# Mutating a nanobody against the CurD ABM domain

Target, the ABM domain of polyketide synthase CurD from Streptomyces cyaneus: SRMRVTLLVDPSRRRQQEFLDAYEQMRDRVASVPDLGDQLCQSLENPSQWLITSEWAAPPYLAWVNSEDHLETVKPLQSCVRDLRSMRYGIV

Starting nanobody: EVQLVESGGGLVQPGRSLTLSCAASGFTIEKYFPGWYRQAPGKQRELVAAIYKSKIHYADSVKGRFTISRDNAKNSIYLQMNSLRPEDTALYYCAAFDPYGMRLYWGQGTQVTVSS

The site combines a helical face, including target Leu71, Val74 and Gln78, with a strand running through target Arg82 to Arg88. The binder's CDR3 loop pairs with that strand, while CDR1 and CDR2 face the helical side. Numbering is sequential along each chain, with no antibody scheme, and every mutation is in the binder. All structures and outcomes here are computed predictions, not laboratory measurements.

## Trial 1: methionine 102 to tryptophan

Problem: Judge the Trp102 variant: does predicted binding drop?

Solution: Yes, it drops. Binder Met102 lies against target Leu7, His70, Val74 and Ser86, sharing a backbone hydrogen bond with the last. Tryptophan yields no reliable pose, perhaps because its rigid rings cannot fit where a flexible chain does. The starting design stays.

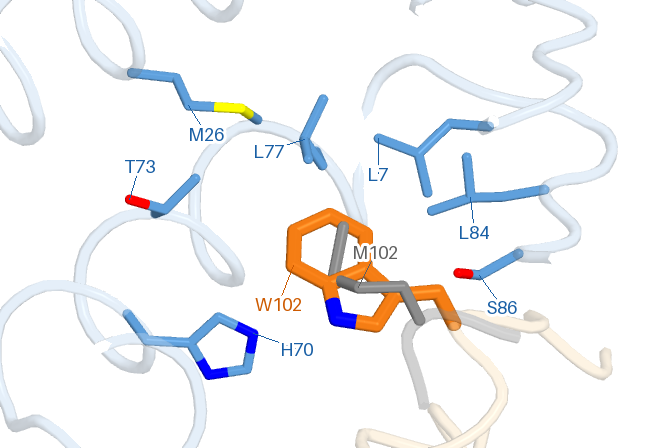
Methionine 102 (gray) to tryptophan (orange), with target residues including Leu7, His70 and Ser86 in blue. Dashes in these pictures mark polar contacts in a single prediction; the discussion ignores those that don't recur across predictions.

## Trial 2: phenylalanine 97 to isoleucine, proline 99 to valine, glycine 101 to aspartate

Problem: A colleague expects this variant to bind more poorly than the start. Does the prediction agree?

Solution: Yes, it agrees. Binder Phe97 originally meets target Val74, Gln78 and Leu84, Pro99 meets target Leu71, and the Gly101 backbone bonds to target Arg88. The variant cannot be placed with confidence, and no single mutation can be blamed.

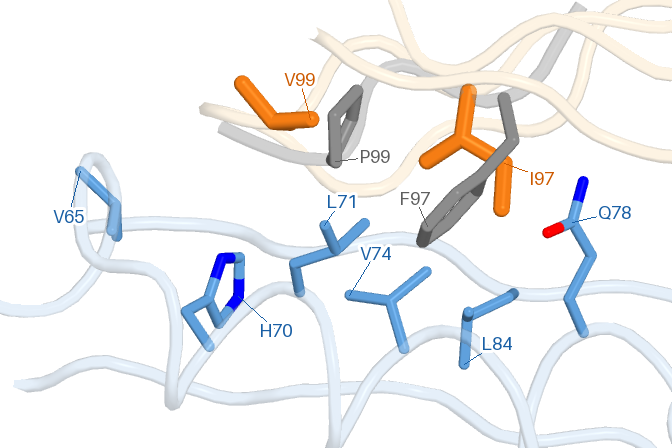
Phenylalanine 97 to isoleucine and proline 99 to valine, with target Leu71, Val74 and Leu84.

## Trial 3: phenylalanine 33 to leucine, phenylalanine 97 to leucine, glycine 101 to glutamate

Problem: Is this combination favorable for binding?

Solution: Yes, it is predicted to be favorable. Binder residue 33 trades target Leu71 and Val74 for Lys75, and its backbone now bonds to target Gln78. Leu97 keeps target Val74 and Leu84, Glu101 loses the bond to target Arg88, and binder Tyr100 reaches target Val65. Smaller hydrophobic side chains may let the loops settle better, though the credit cannot be divided. All three mutations carry forward.

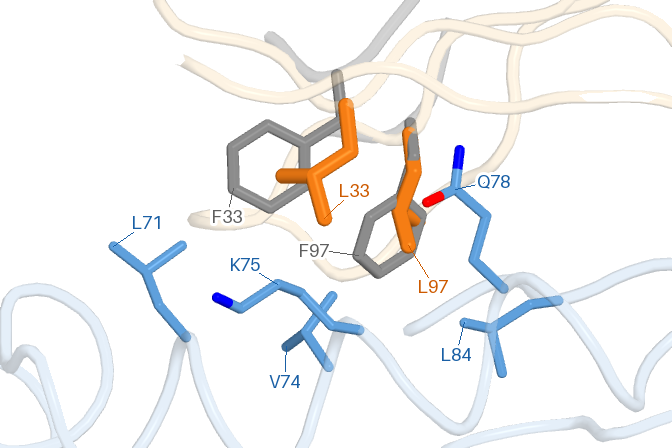
Phenylalanines 33 and 97 to leucine, with target Val74, Lys75, Gln78 and Leu84.

## Trial 4: leucine 33 to asparagine

Problem: How would binding shift with Asn33?

Solution: It is predicted to weaken. Asparagine only grazes the helical face, losing the packing on target Lys75 and the bond to target Gln78, while binder Leu97 leaves target Leu84. A polar amide probably suits this largely nonpolar patch less well. Leucine stays.

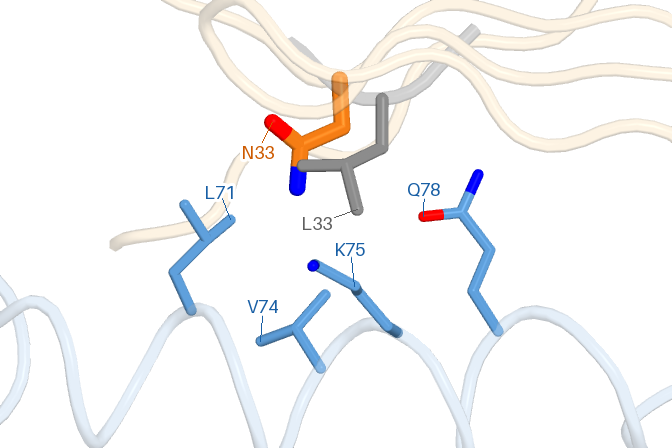
Leucine 33 to asparagine, with target Leu71, Val74, Lys75 and Gln78.

## Trial 5: leucine 97 to tyrosine, tyrosine 100 to glycine, methionine 102 to glutamate

Problem: Would this variant outcompete the best design so far?

Solution: No, it is expected to lose. Binder Tyr97 and Glu102 both hydrogen-bond to target His70, and Glu102 also to target Tyr61. However, methionine's contact with target Leu7 disappears, and Gly100 gives up tyrosine's packing against target Val65 and Asn66. The new bonds may not repay the lost packing and the cost of stripping water from a charge.

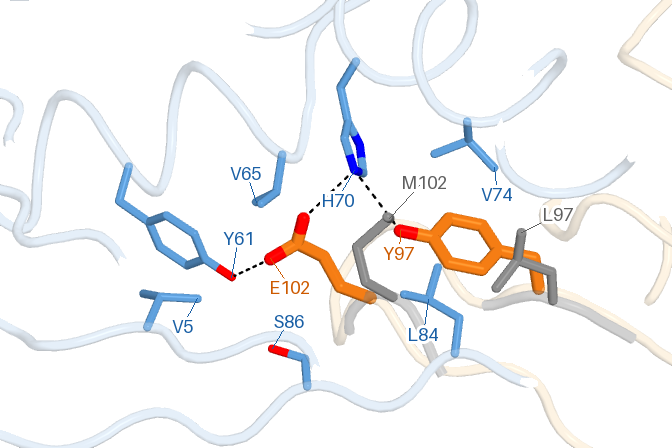
Methionine 102 to glutamate and leucine 97 to tyrosine, with target Tyr61, His70 and Val74.

## Trial 6: lysine 53 to arginine

Problem: Is Arg53 likely to hurt the interaction?

Solution: No, predicted binding stays about the same. The salt bridge to target Glu68 fades to a glancing contact, while packing grows elsewhere, including binder Met102 against target Leu84. Either these changes offset each other or the bridge contributes little. Lysine stays.

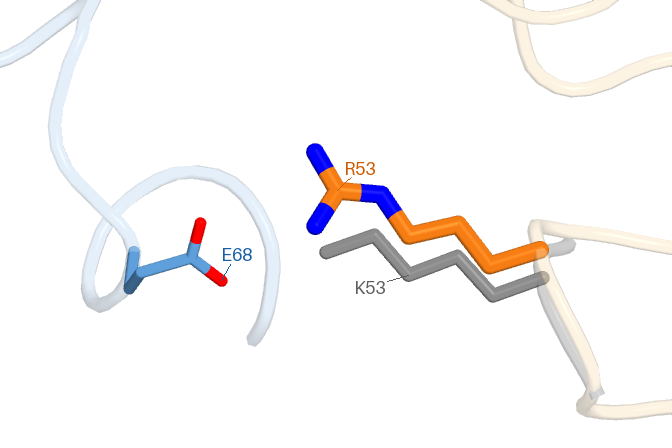
Lysine 53 to arginine, with target Glu68.

## Trial 7: tyrosine 52 to tryptophan

Problem: Judge the Trp52 variant: does modelled binding fall?

Solution: Yes, it falls steeply. Binder Tyr52 rests on target Leu71, whereas the variant has no dependable placement. The larger ring system may crowd the helical face.

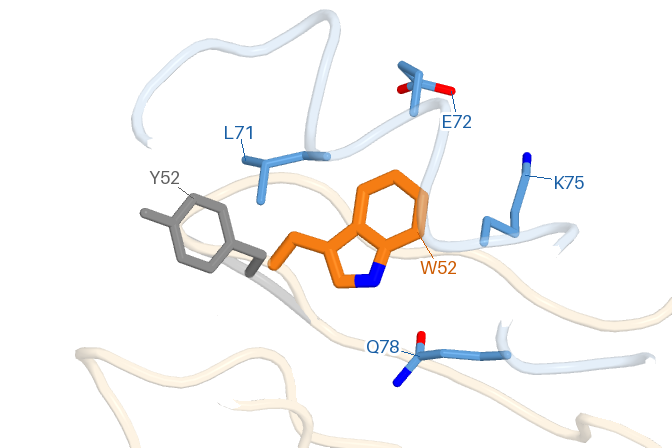
Tyrosine 52 to tryptophan, with target Leu71 and Lys75, the old binder overlaid on the new pose.

## Trial 8: alanine 50 to threonine, leucine 97 to valine, leucine 104 to tyrosine

Problem: Is this variant predicted to bind more poorly, as a colleague suspects?

Solution: Yes, far more poorly. Beforehand, binder Ala50 skims target Gln78, and both leucines touch target Leu84, with Leu104 also bonding to its backbone. Afterward the pose is uncertain. Disturbing this hydrophobic cluster is a plausible cause, but the mutations are not separated.

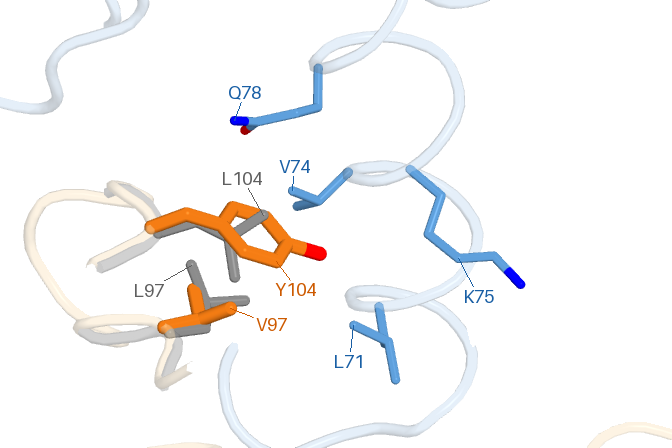
Leucine 104 to tyrosine and leucine 97 to valine, with target Val74 and Gln78, the old binder overlaid on the new pose.

## Trial 9: leucine 33 to tryptophan, proline 34 to threonine, proline 99 to valine

Problem: Do these mutations favor binding?

Solution: No, the prediction is strongly unfavorable. Binder Leu33 and Pro99 had met target Lys75 and Leu71 respectively, with Pro34 brushing target Gln78. No trustworthy arrangement emerges now. Added bulk, or loops loosened by losing two prolines, could be responsible.

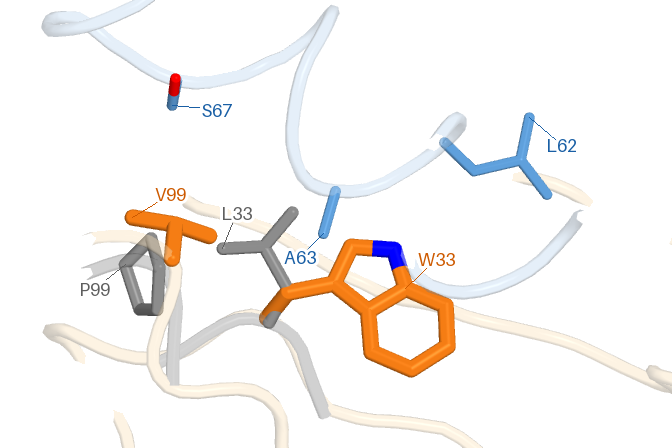
Leucine 33 to tryptophan and proline 99 to valine, with target Leu62, Ala63 and Ser67, the old binder overlaid on the new pose.

## Trial 10: leucine 33 to glutamine, histidine 57 to asparagine, tyrosine 100 to glutamine

Problem: How would binding shift with these three amides?

Solution: It is expected to weaken greatly. Binder Leu33 and Tyr100 had supplied packing along the helical face, while His57 lightly touched target Ser79. The new pose is too doubtful to read, but amides may offer too little nonpolar surface.

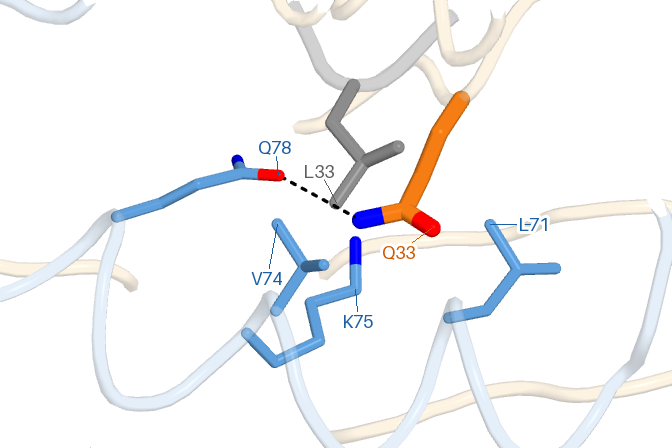
Leucine 33 to glutamine, with target Leu71, Val74, Lys75 and Gln78.

## Trial 11: tyrosine 52 to glycine

Problem: Would the Gly52 variant outcompete the best design so far?

Solution: No, it is predicted to lose. Removing the ring ends its contact with target Leu71, and binder Trp106 loses its bond to target Asp83, despite gains elsewhere. Since tryptophan also fares worse, tyrosine seems a good size for this space.

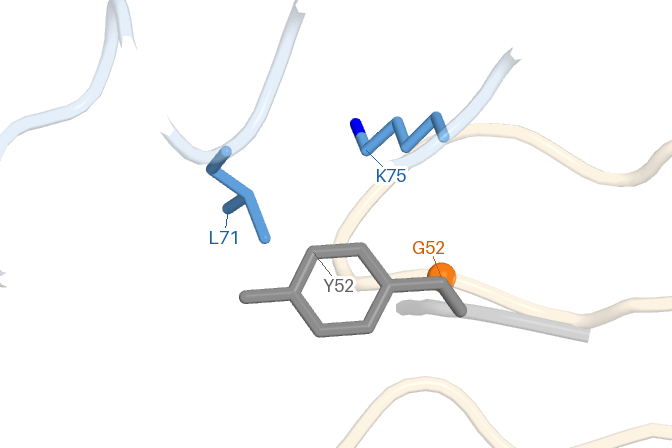
Tyrosine 52 to glycine, with target Leu71 and Lys75.

## Trial 12: leucine 97 to serine

Problem: Is Ser97 likely to harm the interaction?

Solution: Yes, the predicted harm is large. Binder Leu97 spans target Val74 and Leu84, linking the helical and strand halves of the site. Small, polar serine presumably cannot fill that hydrophobic gap, and the variant finds no convincing pose.

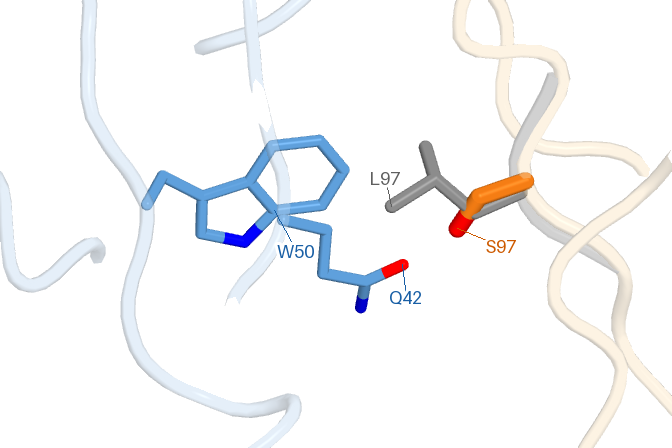
Leucine 97 to serine, with target Gln42 and Trp50, the old binder overlaid on the new pose.

## Trial 13: histidine 57 to aspartate

Problem: Judge the Asp57 variant: does computed binding drop?

Solution: Yes, sharply, and the placement becomes unreliable. Binder His57 only brushes target Ser79, so its contacts do not explain a loss this large.

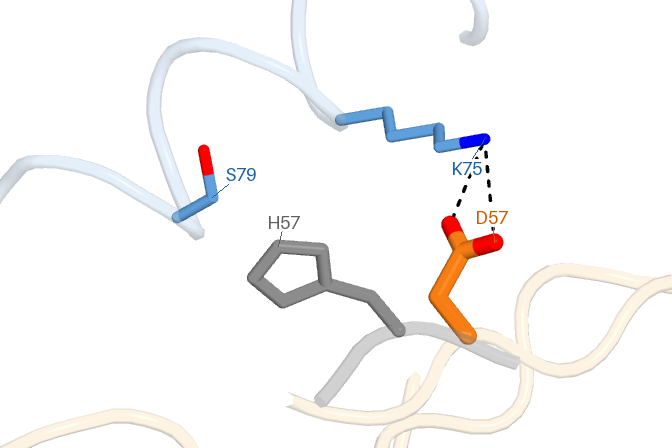
Histidine 57 to aspartate, with target Lys75 and Ser79.

## Trial 14: aspartate 98 to serine

Problem: A colleague expects the Ser98 variant to bind more poorly. Is that so?

Solution: No, it is predicted to bind more strongly. Neither side chain holds a lasting target contact, but binder Leu97 gains target Gln78 and Pro99 gains target Val74, while Tyr100 leaves target Val65 and Asn66. The benefit may come indirectly, through loop shape or the removed charge. Ser98 carries forward.

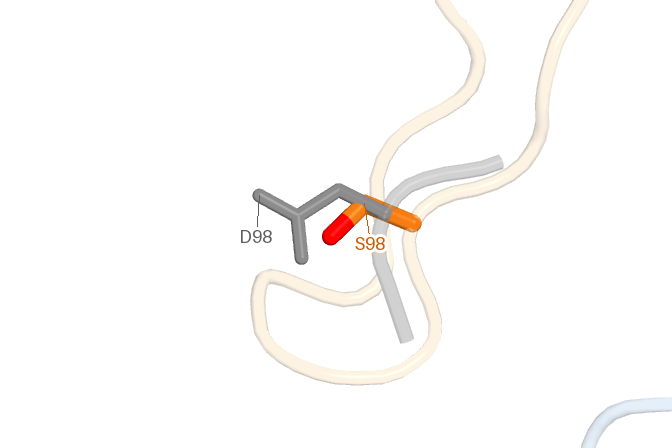
Aspartate 98 to serine, with no target residue near enough to draw.

## Trial 15: leucine 33 to valine, methionine 102 to tyrosine, leucine 104 to asparagine

Problem: Is this set of mutations favorable?

Solution: No, it is predicted to be highly unfavorable. Binder Leu33 had touched target Val74, while Met102 and Leu104 combined hydrophobic packing with backbone bonds to target Ser86 and Leu84. No credible pose remains. The new side chains may unsettle that strand pairing, though any of the three could contribute.

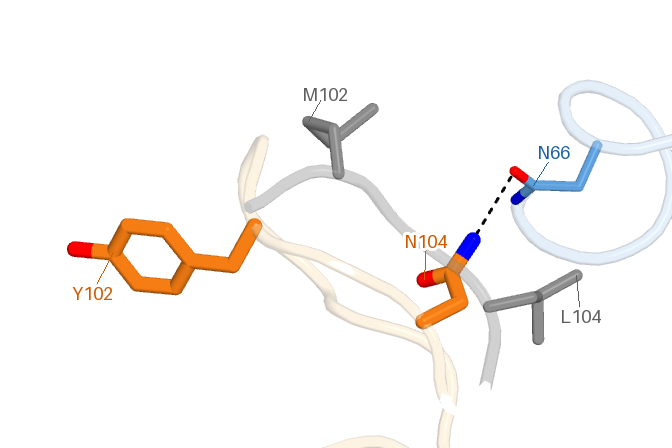
Methionine 102 to tyrosine and leucine 104 to asparagine, with target Asn66, the old binder overlaid on the new pose.

## Trial 16: isoleucine 56 to threonine

Problem: How would binding shift if the binder took on Thr56?

Solution: It is predicted to strengthen slightly. Neither residue steadily touches the target. Binder Tyr100 regains target Val65, but the contacts do not show how the mutation would cause that. Thr56 carries forward.

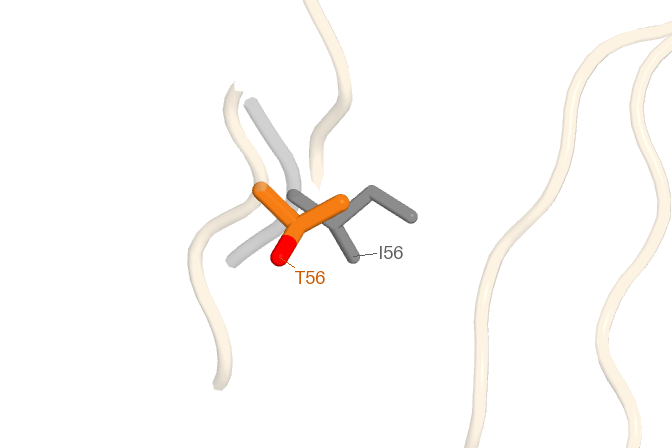
Isoleucine 56 to threonine, with no target residue close enough to show.

## Trial 17: methionine 102 to tyrosine

Problem: With this mutation alone, would the variant outcompete the best design so far?

Solution: No, it is expected to lose by a wide margin. Binder Met102 nestles among target Leu7, His70, Val74 and Leu84. Tyrosine, like tryptophan, leaves the pose unresolved, suggesting that this pocket accommodates bulky rings poorly.

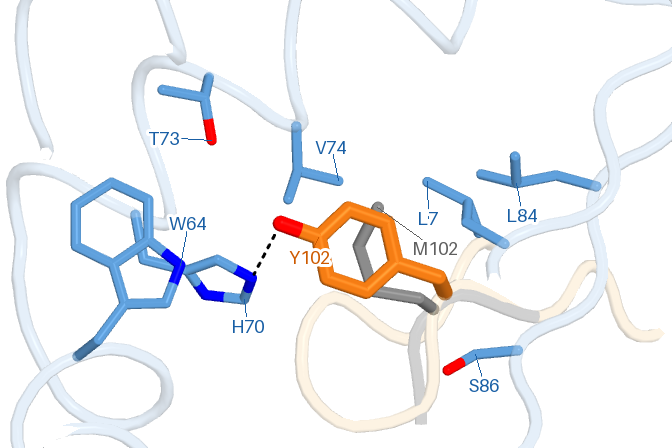
Methionine 102 to tyrosine, with target Leu7, His70, Val74 and Leu84.

## Trial 18: leucine 33 to asparagine

Problem: With binder Ser98 and Thr56 now present, is Asn33 likely to hurt?

Solution: Yes, the predicted loss is severe. Leu33 now covers target Leu71, Val74 and Lys75, and its backbone bonds to target Gln78. Asparagine gives no secure placement, again suggesting that this patch prefers a nonpolar partner.

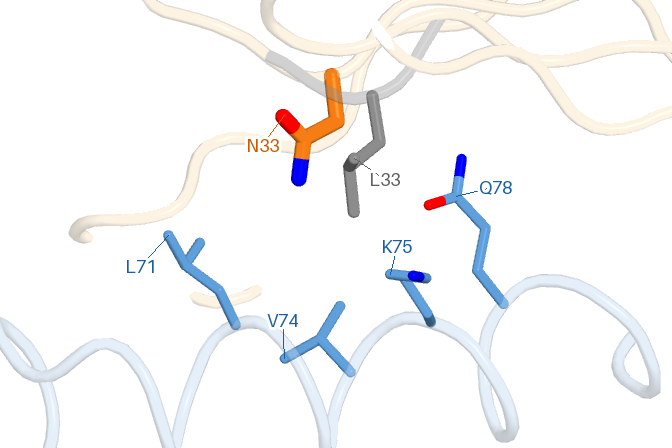
Leucine 33 to asparagine, beside target Leu71, Val74, Lys75 and Gln78.

## The resulting design

The best design overall comes from trial 16: EVQLVESGGGLVQPGRSLTLSCAASGFTIEKYLPGWYRQAPGKQRELVAAIYKSKTHYADSVKGRFTISRDNAKNSIYLQMNSLRPEDTALYYCAALSPYEMRLYWGQGTQVTVSS

It carries phenylalanine 33 to leucine, isoleucine 56 to threonine, phenylalanine 97 to leucine, aspartate 98 to serine and glycine 101 to glutamate. Its predicted binding is far better than the start's, and the modelled interface is moderately confident.

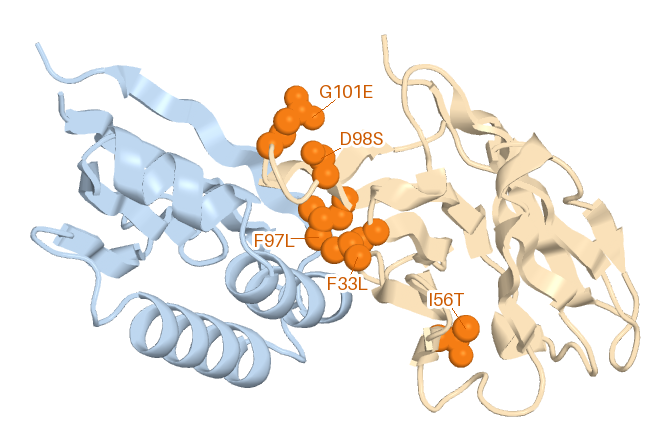
The whole final complex, target pale blue and binder pale orange, with side chains that differ from the start as orange spheres.

## What this target wants

The predictions favor medium-sized hydrophobic side chains at the center: binder Leu33 on the helical face, Leu97 between target Val74 and Leu84, and flexible Met102 beside target Leu7 and His70. Binder Tyr52 covers target Leu71 and outperforms both glycine and tryptophan.

The favored designs also keep the backbone bonds from binder Met102 and Leu104 to the target strand. Framework Tyr37, Gln44, Arg45 and Trp106 add hydrogen bonds, though none is tested by mutation. Away from direct contact, the predictions prefer serine at binder position 98 and, slightly, threonine at 56.

They argue against large aromatic rings at binder position 102, asparagine at 33, serine at 97 and aspartate at 57, and they suggest caution in trading hydrophobic packing for extra hydrogen bonds.